The starting design is a 77-residue minibinder that lays two helices against a heme oxygenase from an unclassified Solibacillus. None of the binders described here has been made or assayed, so all structures and effects on binding are computed.

Target: MYTVTNRILVKKGMGHKMAPAFTSGKALLNWGGFHKVEVNVCTQDEAHDEMNVMMYWDTLEQFEAWRASDDFKAAHSRGSEGSGGHGESPVISNRVVISEIVAVLA

Starting design: SQSEESEYFSLSEEKSQLLRSFVEGFVEVNGKDTTFDDFYNEIQSFLDFFKENTGIKITLNDSDKELLREFFEEAKQ

Computed backbone of the complex, before any changes:
Amino acid sequence: MYTVTNRILVKKGMGHKMAPAFTSGKALLNWGGFHKVEVNVCTQDEAHDEMNVMMYWDTLEQFEAWRASDDFKAAHSRGSEGSGGHGESPVISNRVVISEIVAVLA
Amino acid sequence: SQSEESEYFSLSEEKSQLLRSFVEGFVEVNGKDTTFDDFYNEIQSFLDFFKENTGIKITLNDSDKELLREFFEEAKQ
């Protein structure tokens, strides 16, 4: 099993307000190999909050199939709907980290 | 099974709760001197990022904008 974690830095104070949105989608529940998504918020840094959107997948191939889906093709359509006329985003940066789960105590 | 459709927020209550949470966070971070126009531009940039990362499209129509304006004025009090 793999975790795919999007580590999202946001403006300080925004983490708890933005995080619930990342578990609101129901379509992901229909994808083969999808286990769950959870979001945690780290407030330890004084300069920002960090949201970690952590997905659990049986295999990387199944995760990649979801990323290649029409849902993501629409999301990755040209940046024409991007920030051009919208101004600043509360998102400072993000980094996707892919890890294999190799040991569990539960 | 796969869905071609981006998940739309068809439940008005869930959408309203998310929009209120964004408004409250924005006002808390940027202070009471911030404008609705600045907020509205920033939330649209976030919704683009959100769709890019989740595949979930949240669309704001004219009614949603006015609801956000109401939330924004409430949060500034």

On the binder's first helix, L18 and F22 cover the target's M18, P20 and A21, E24 forms a salt bridge with target K17, and V29 rests against target K11, G13 and M14. On the second helix, F46, F50 and T54 gather around the target's own F22, while F49 reaches target I8, V91 and N94. Binder E42 forms a salt bridge with target K11, and binder N53 hydrogen-bonds to target N6.

## Design 1: E52F+G55L

The paired replacement E52F+G55L is predicted to be harmful. Binder E52, on the second helix, only grazes target F72, A75 and H76, and G55, in the following loop, lies at the edge of D71 and F72. With both replaced, the binder cannot be placed reliably. The larger hydrophobic side chains may not fit this rim, but their effects cannot be separated.

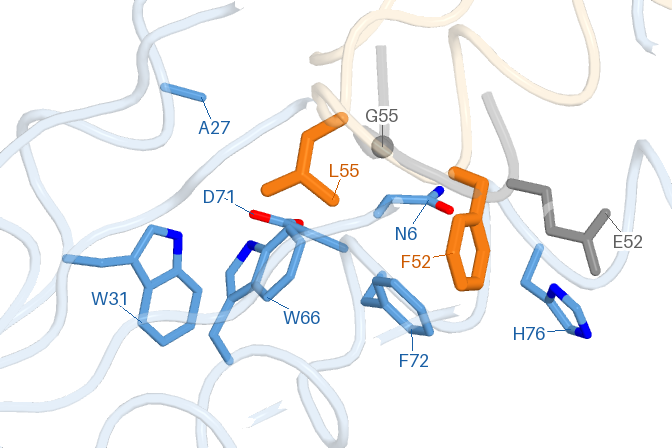
E52F+G55L near target D71, F72 and H76, with old side chains in gray, new ones in orange and target residues in blue. Throughout, dashed lines are the polar contacts of just the one model drawn; the discussion ignores those that don't recur across predictions.

## Design 2: L18Y

With L18Y, computed binding goes down. The leucine, on the first helix, lies against target P20 and A21, whereas the tyrosine variant has no dependable bound position. These small residues offer a shallow nonpolar surface, which may suit an aliphatic side chain better than a long, rigid ring with a polar tip.

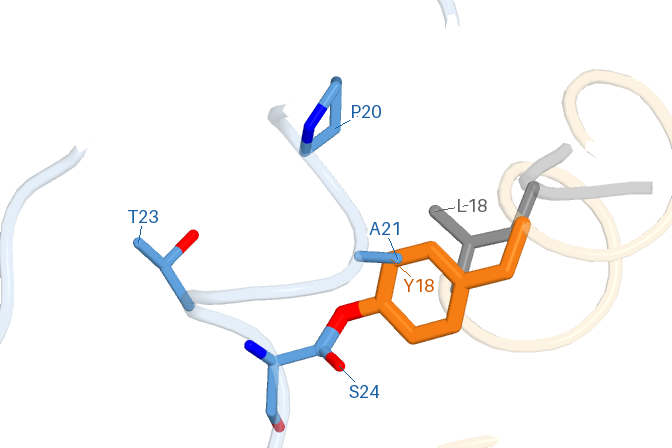
L18Y beside target P20, A21, T23 and S24.

## Design 3: L18I+I56Y

L18I+I56Y is predicted to destabilize the complex. It alters both the contact with target P20 and A21 and the binder's loop residue I56, which rests on target G25. The variant's placement is uncertain. A glycine allows close approach, so tyrosine could be too bulky there, but this design cannot assign the loss to either replacement.

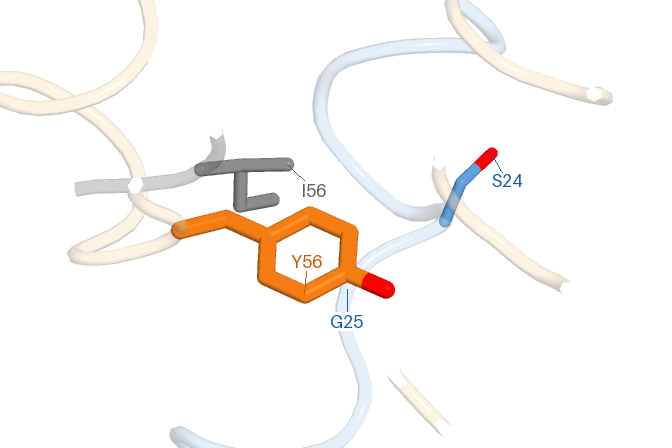
I56Y beside target S24 and G25.

## Design 4: K57D

K57D is predicted to be beneficial and is carried forward. The lysine, in the loop after the second helix, has no persistent target contact, while the aspartate just brushes target R78. Elsewhere, binder V29 loses touch with target K11. Exchanging a positive charge for a negative one near an arginine plausibly helps, although no salt bridge appears.

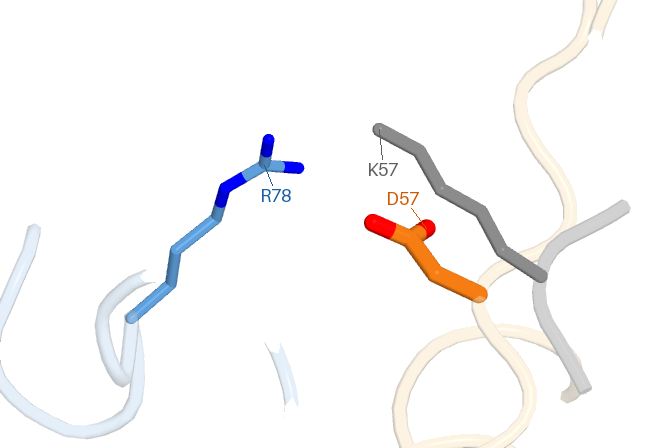
K57D near target R78.

## Design 5: T34P+E42D

The modelled interface deteriorates sharply with T34P+E42D, and D57 remains the only retained change. Binder T34 is a loop residue with no regular target contact. E42, on the second helix, pairs with target K11 and lies along the loop residues E88, S89 and P90. The variant has no reliable binding mode, which could reflect a shorter acid, a backbone constrained by proline, or both.

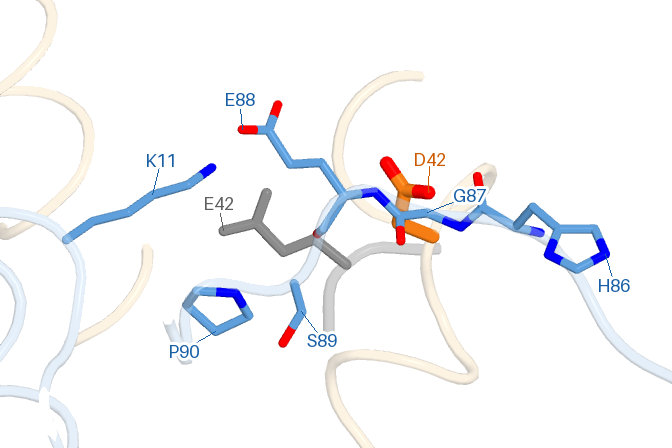
E42D near target K11 and H86 to P90, with the variant laid onto the earlier design's pose.

## Design 6: F46V

F46V is predicted to be very harmful. From the middle of the second helix, the phenylalanine touches target M18, F22 and P90; with valine, the complex cannot be modelled with confidence. Valine is much smaller and less favorable in a helix, and it probably leaves this hydrophobic patch underfilled.

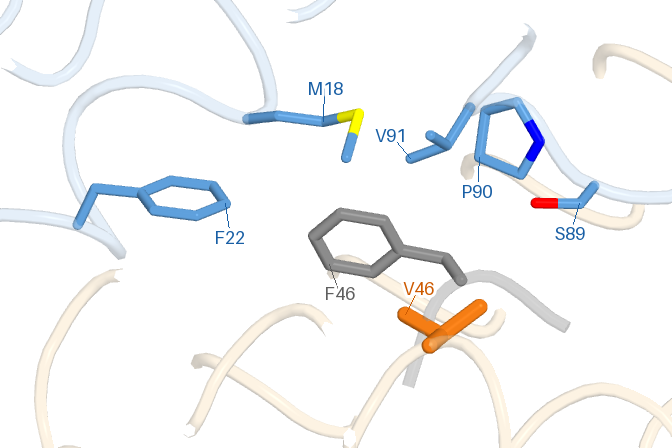
F46V among target M18, F22, P90 and V91.

## Design 7: E42S

Computed binding goes down with E42S. Serine hydrogen-bonds to the backbone of target E88 but gives up the salt bridge to K11 and the packing along S89 and P90. Binder V29 regains target K11, while L18 loses P20. The new hydrogen bond apparently does not make up for the lost charge pair and surface.

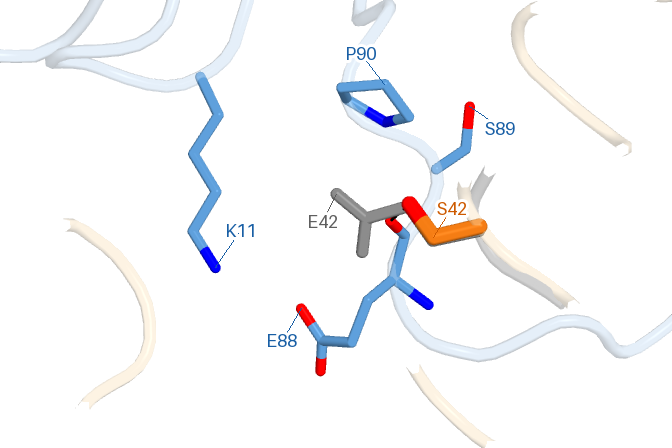
E42S near target K11, E88, S89 and P90.

## Design 8: E42D+F50I

The combination E42D+F50I is predicted to be deleterious. Binder D42 lies against target G87 and E88 and bonds to the E88 backbone, with no salt bridge to K11. That lysine is met instead by binder V29 and a hydrogen bond from N30. On the second helix, I50 keeps the phenylalanine's contact with target F22 but not with A21, which binder F22 now touches. The lost salt bridge is a plausible cause, though both replacements may contribute.

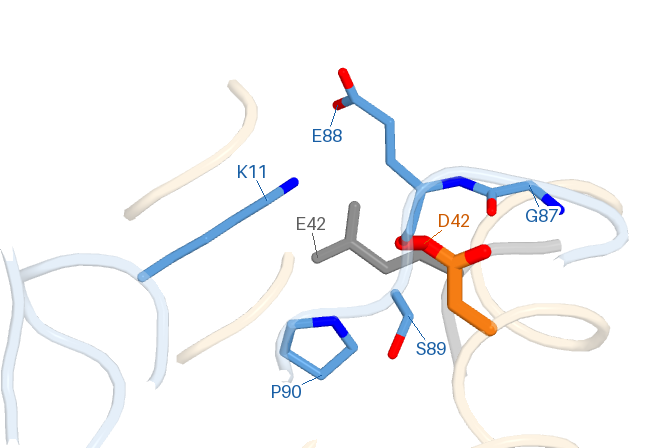
E42D near target K11 and G87 to P90.

## Design 9: E42D

On its own, E42D is predicted to destabilize the complex severely. No trustworthy arrangement remains, so this replacement could account for design 5 without T34P. Aspartate keeps the charge but is one methylene shorter, suggesting that glutamate's reach to target K11 matters. The milder loss in design 8 hints that F50I offsets some damage. Why serine costs less than aspartate is unclear from the contacts.

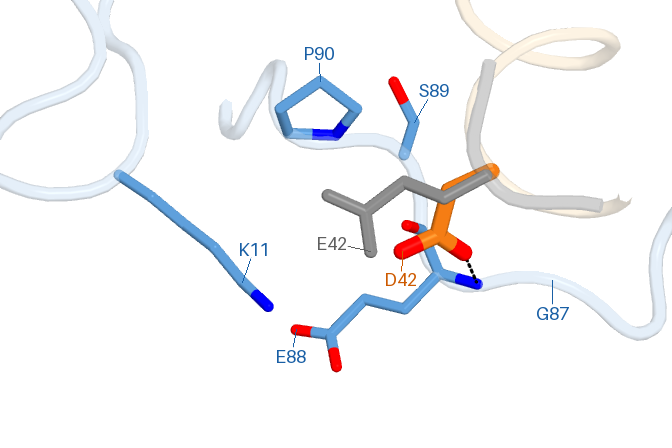
E42D beside target K11, G87, E88, S89 and P90.

## Design 10: F49Q+T54W

F49Q+T54W makes computed binding go down steeply. Binder F49 normally covers target I8, V91 and N94, and T54, at the end of the same helix, touches target F22. The variant's position is unresolved. Glutamine removes a ring from a largely nonpolar site and tryptophan adds considerable bulk, so either could be responsible.

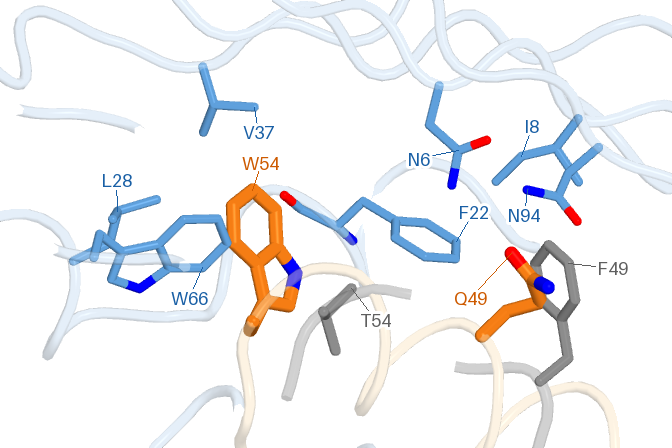
F49Q+T54W near target N6, I8, F22, W66 and N94.

## Design 11: F50W

F50W is predicted to be strongly deleterious. The phenylalanine sits against target A21 and F22, but the tryptophan variant finds no well-defined place on the target. The larger double ring probably crowds this stretch of target helix.

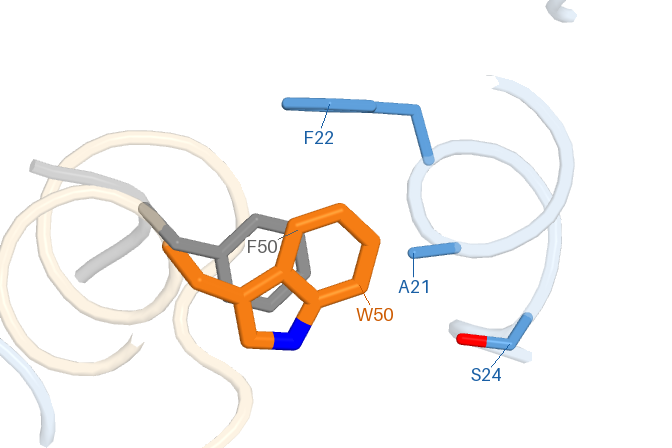
F50W beside target A21, F22 and S24.

## Design 12: F50L

The modelled interface improves greatly with F50L, which joins K57D in the best design so far. Leucine preserves the contacts with target A21 and F22. Around it, binder F22 and F46 gain contact with target A21, and I56 reaches target F22. A smaller hydrophobic side chain seems to let its neighbors settle closer, consistent with the crowding inferred for tryptophan.

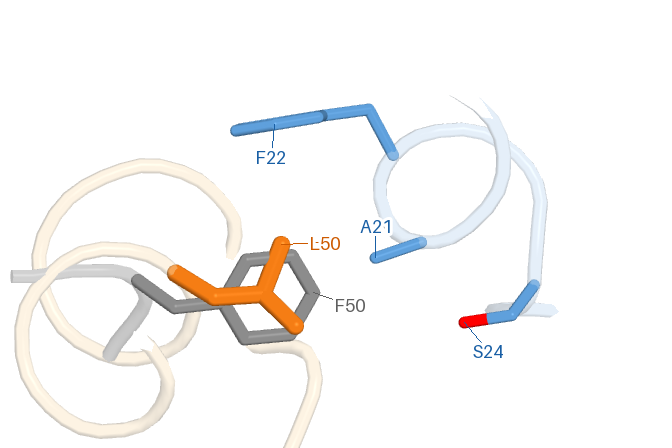
F50L beside target A21, F22 and S24.

## Design 13: S45Q

S45Q is predicted to be neutral and is not retained. Serine and glutamine at this second-helix position both rest against target S89. The longer side chain finds no further partner along that loop, which may explain the lack of effect.

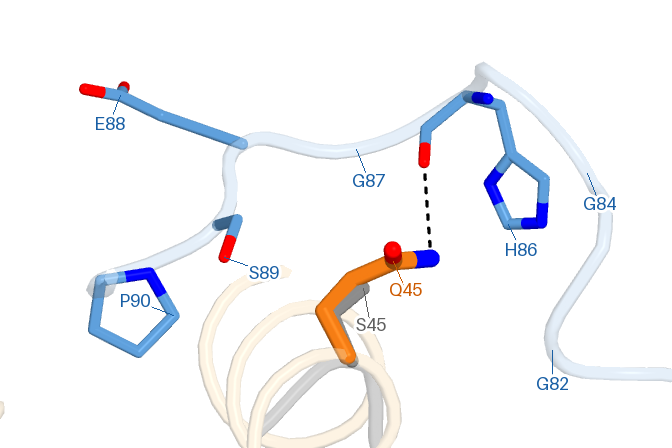
S45Q beside the target stretch from G82 to P90.

## Design 14: D48E

Computed binding is essentially unchanged by D48E, so the aspartate stays. D48, on the second helix, only skims target G79 and S83, and glutamate makes no lasting contact. Acid length appears unimportant at this peripheral site, which has no salt bridge to maintain.

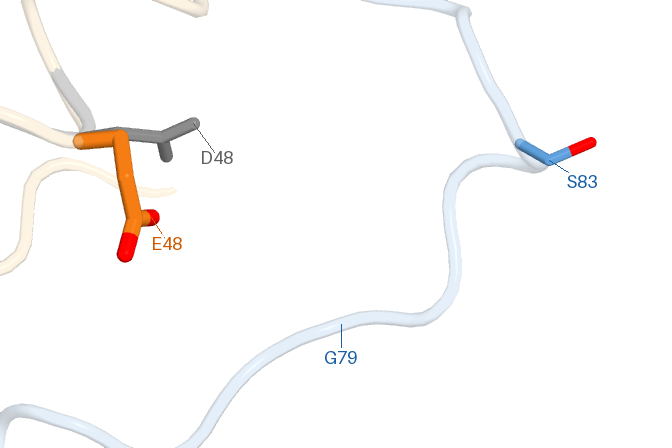
D48E near target G79 and S83.

## Design 15: L50N

With L50N, the modelled interface deteriorates substantially. Asparagine still touches target F22 but loses A21. It is close to leucine in size, yet its amide is costly to bury without hydrogen-bond partners. The position therefore seems to need nonpolar character as well as moderate bulk.

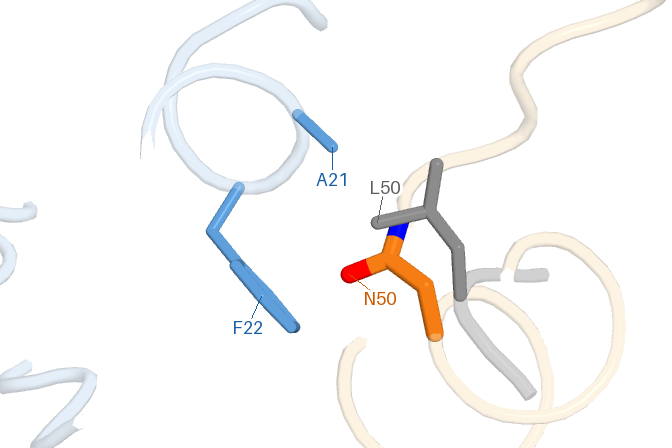
L50N beside target A21 and F22.

## Design 16: L18I+N53Q

L18I+N53Q is predicted to stabilize the complex, and both replacements enter the best design so far. Binder residue 18 shifts its contact from target P20 to A21, while Q53, on the second helix, keeps the hydrogen bond to target N6. Binder F22 leaves A21 and gains target M14 and P90. This repacking may underlie the gain, but the pair alone does not show which replacement drives it.

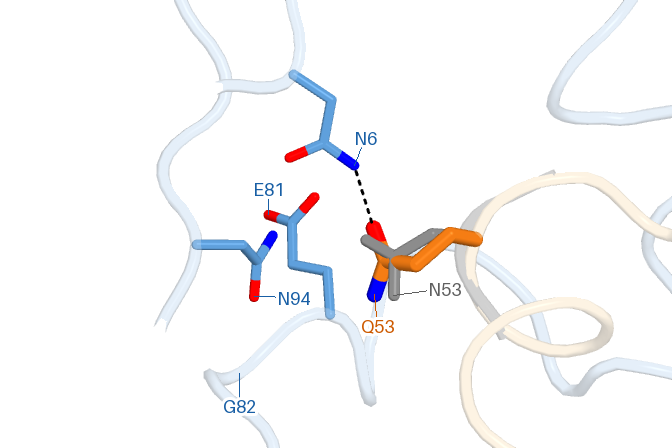
N53Q near target N6, E81, G82 and N94.

## Design 17: Q53N

The reversal Q53N is predicted to be harmless, though it brings no gain, and Q53 is kept. Either amide hydrogen-bonds to target N6. Because this variant retains I18, it points to L18I as the main source of the preceding improvement. It also casts suspicion on I56Y in design 3, although that design still had F50 and K57.

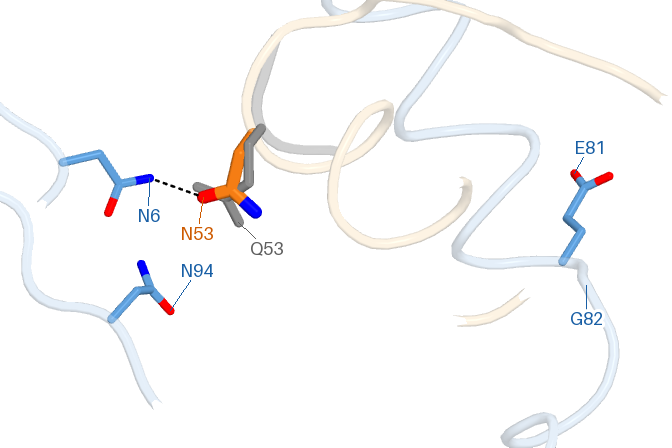
Q53N near target N6, E81, G82 and N94.

## Design 18: S21N

S21N leaves computed binding about level and is not carried forward. On the first helix, asparagine stays against target K17 but lacks serine's hydrogen bond to that residue's backbone. Binder I56 gains target S24, while F46 loses A21. The hydrogen bond appears dispensable, or else these shifts compensate for it.

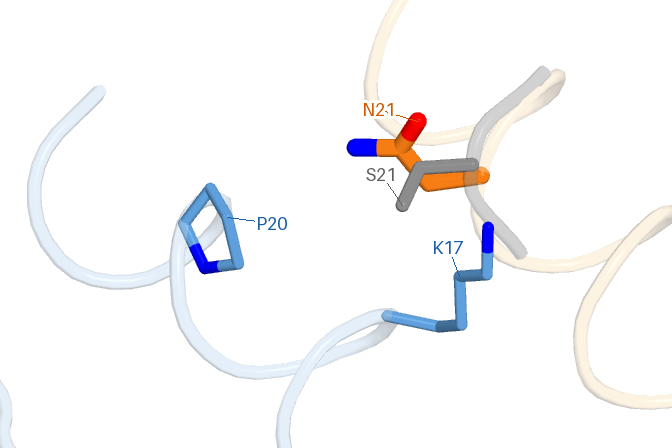
S21N beside target K17 and P20.

## Design 19: E24Q

E24Q is predicted to be neutral, and the glutamate remains. The salt bridge from the first helix to target K17 becomes a hydrogen bond to the same residue. An uncharged polar partner seems sufficient, perhaps because surrounding water weakens the charge attraction.

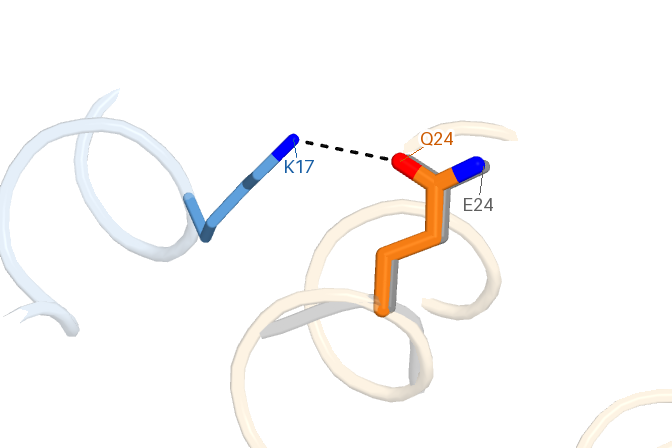
E24Q beside target K17.

## The resulting binder

The best design overall is design 16, which carries L18I+F50L+N53Q+K57D. Its interface is modelled with confidence, and its predicted binding is far better than that of the starting design.

Final design: SQSEESEYFSLSEEKSQILRSFVEGFVEVNGKDTTFDDFYNEIQSFLDFLKEQTGIDITLNDSDKELLREFFEEAKQ

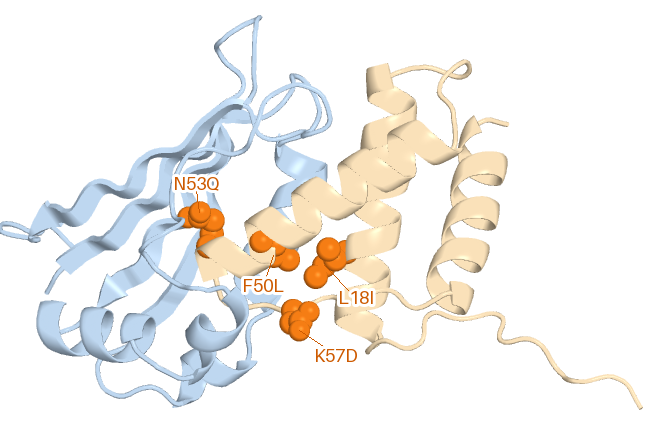
The whole final complex, with the target in pale blue, the binder in pale orange and the side chains that differ from the start as orange spheres.

## What the predictions favor

The predictions favor a closely fitted hydrophobic center over target M18, A21, F22 and P90. Binder position 46 prefers phenylalanine to the much smaller valine. Position 50 does best with leucine, a nonpolar side chain of moderate size; phenylalanine is less suitable, and tryptophan and asparagine should be avoided. At position 18, isoleucine appears preferable to leucine, and tyrosine is disfavored. Binder F22 and F49 extend this surface toward target M14, I8 and V91, though neither is varied alone.

Among the polar positions, 42 is the most demanding. It favors glutamate, which reaches target K11, over either aspartate or serine. Position 57, near target R78, favors aspartate over lysine. Position 53 accepts either amide for its hydrogen bond to target N6, and positions 21, 24, 45 and 48 tolerate the polar alternatives tried.

Larger hydrophobic residues at binder positions 52, 54, 55 and 56 appear only in pairs predicted to weaken binding, so they warrant caution, although their individual effects are unknown.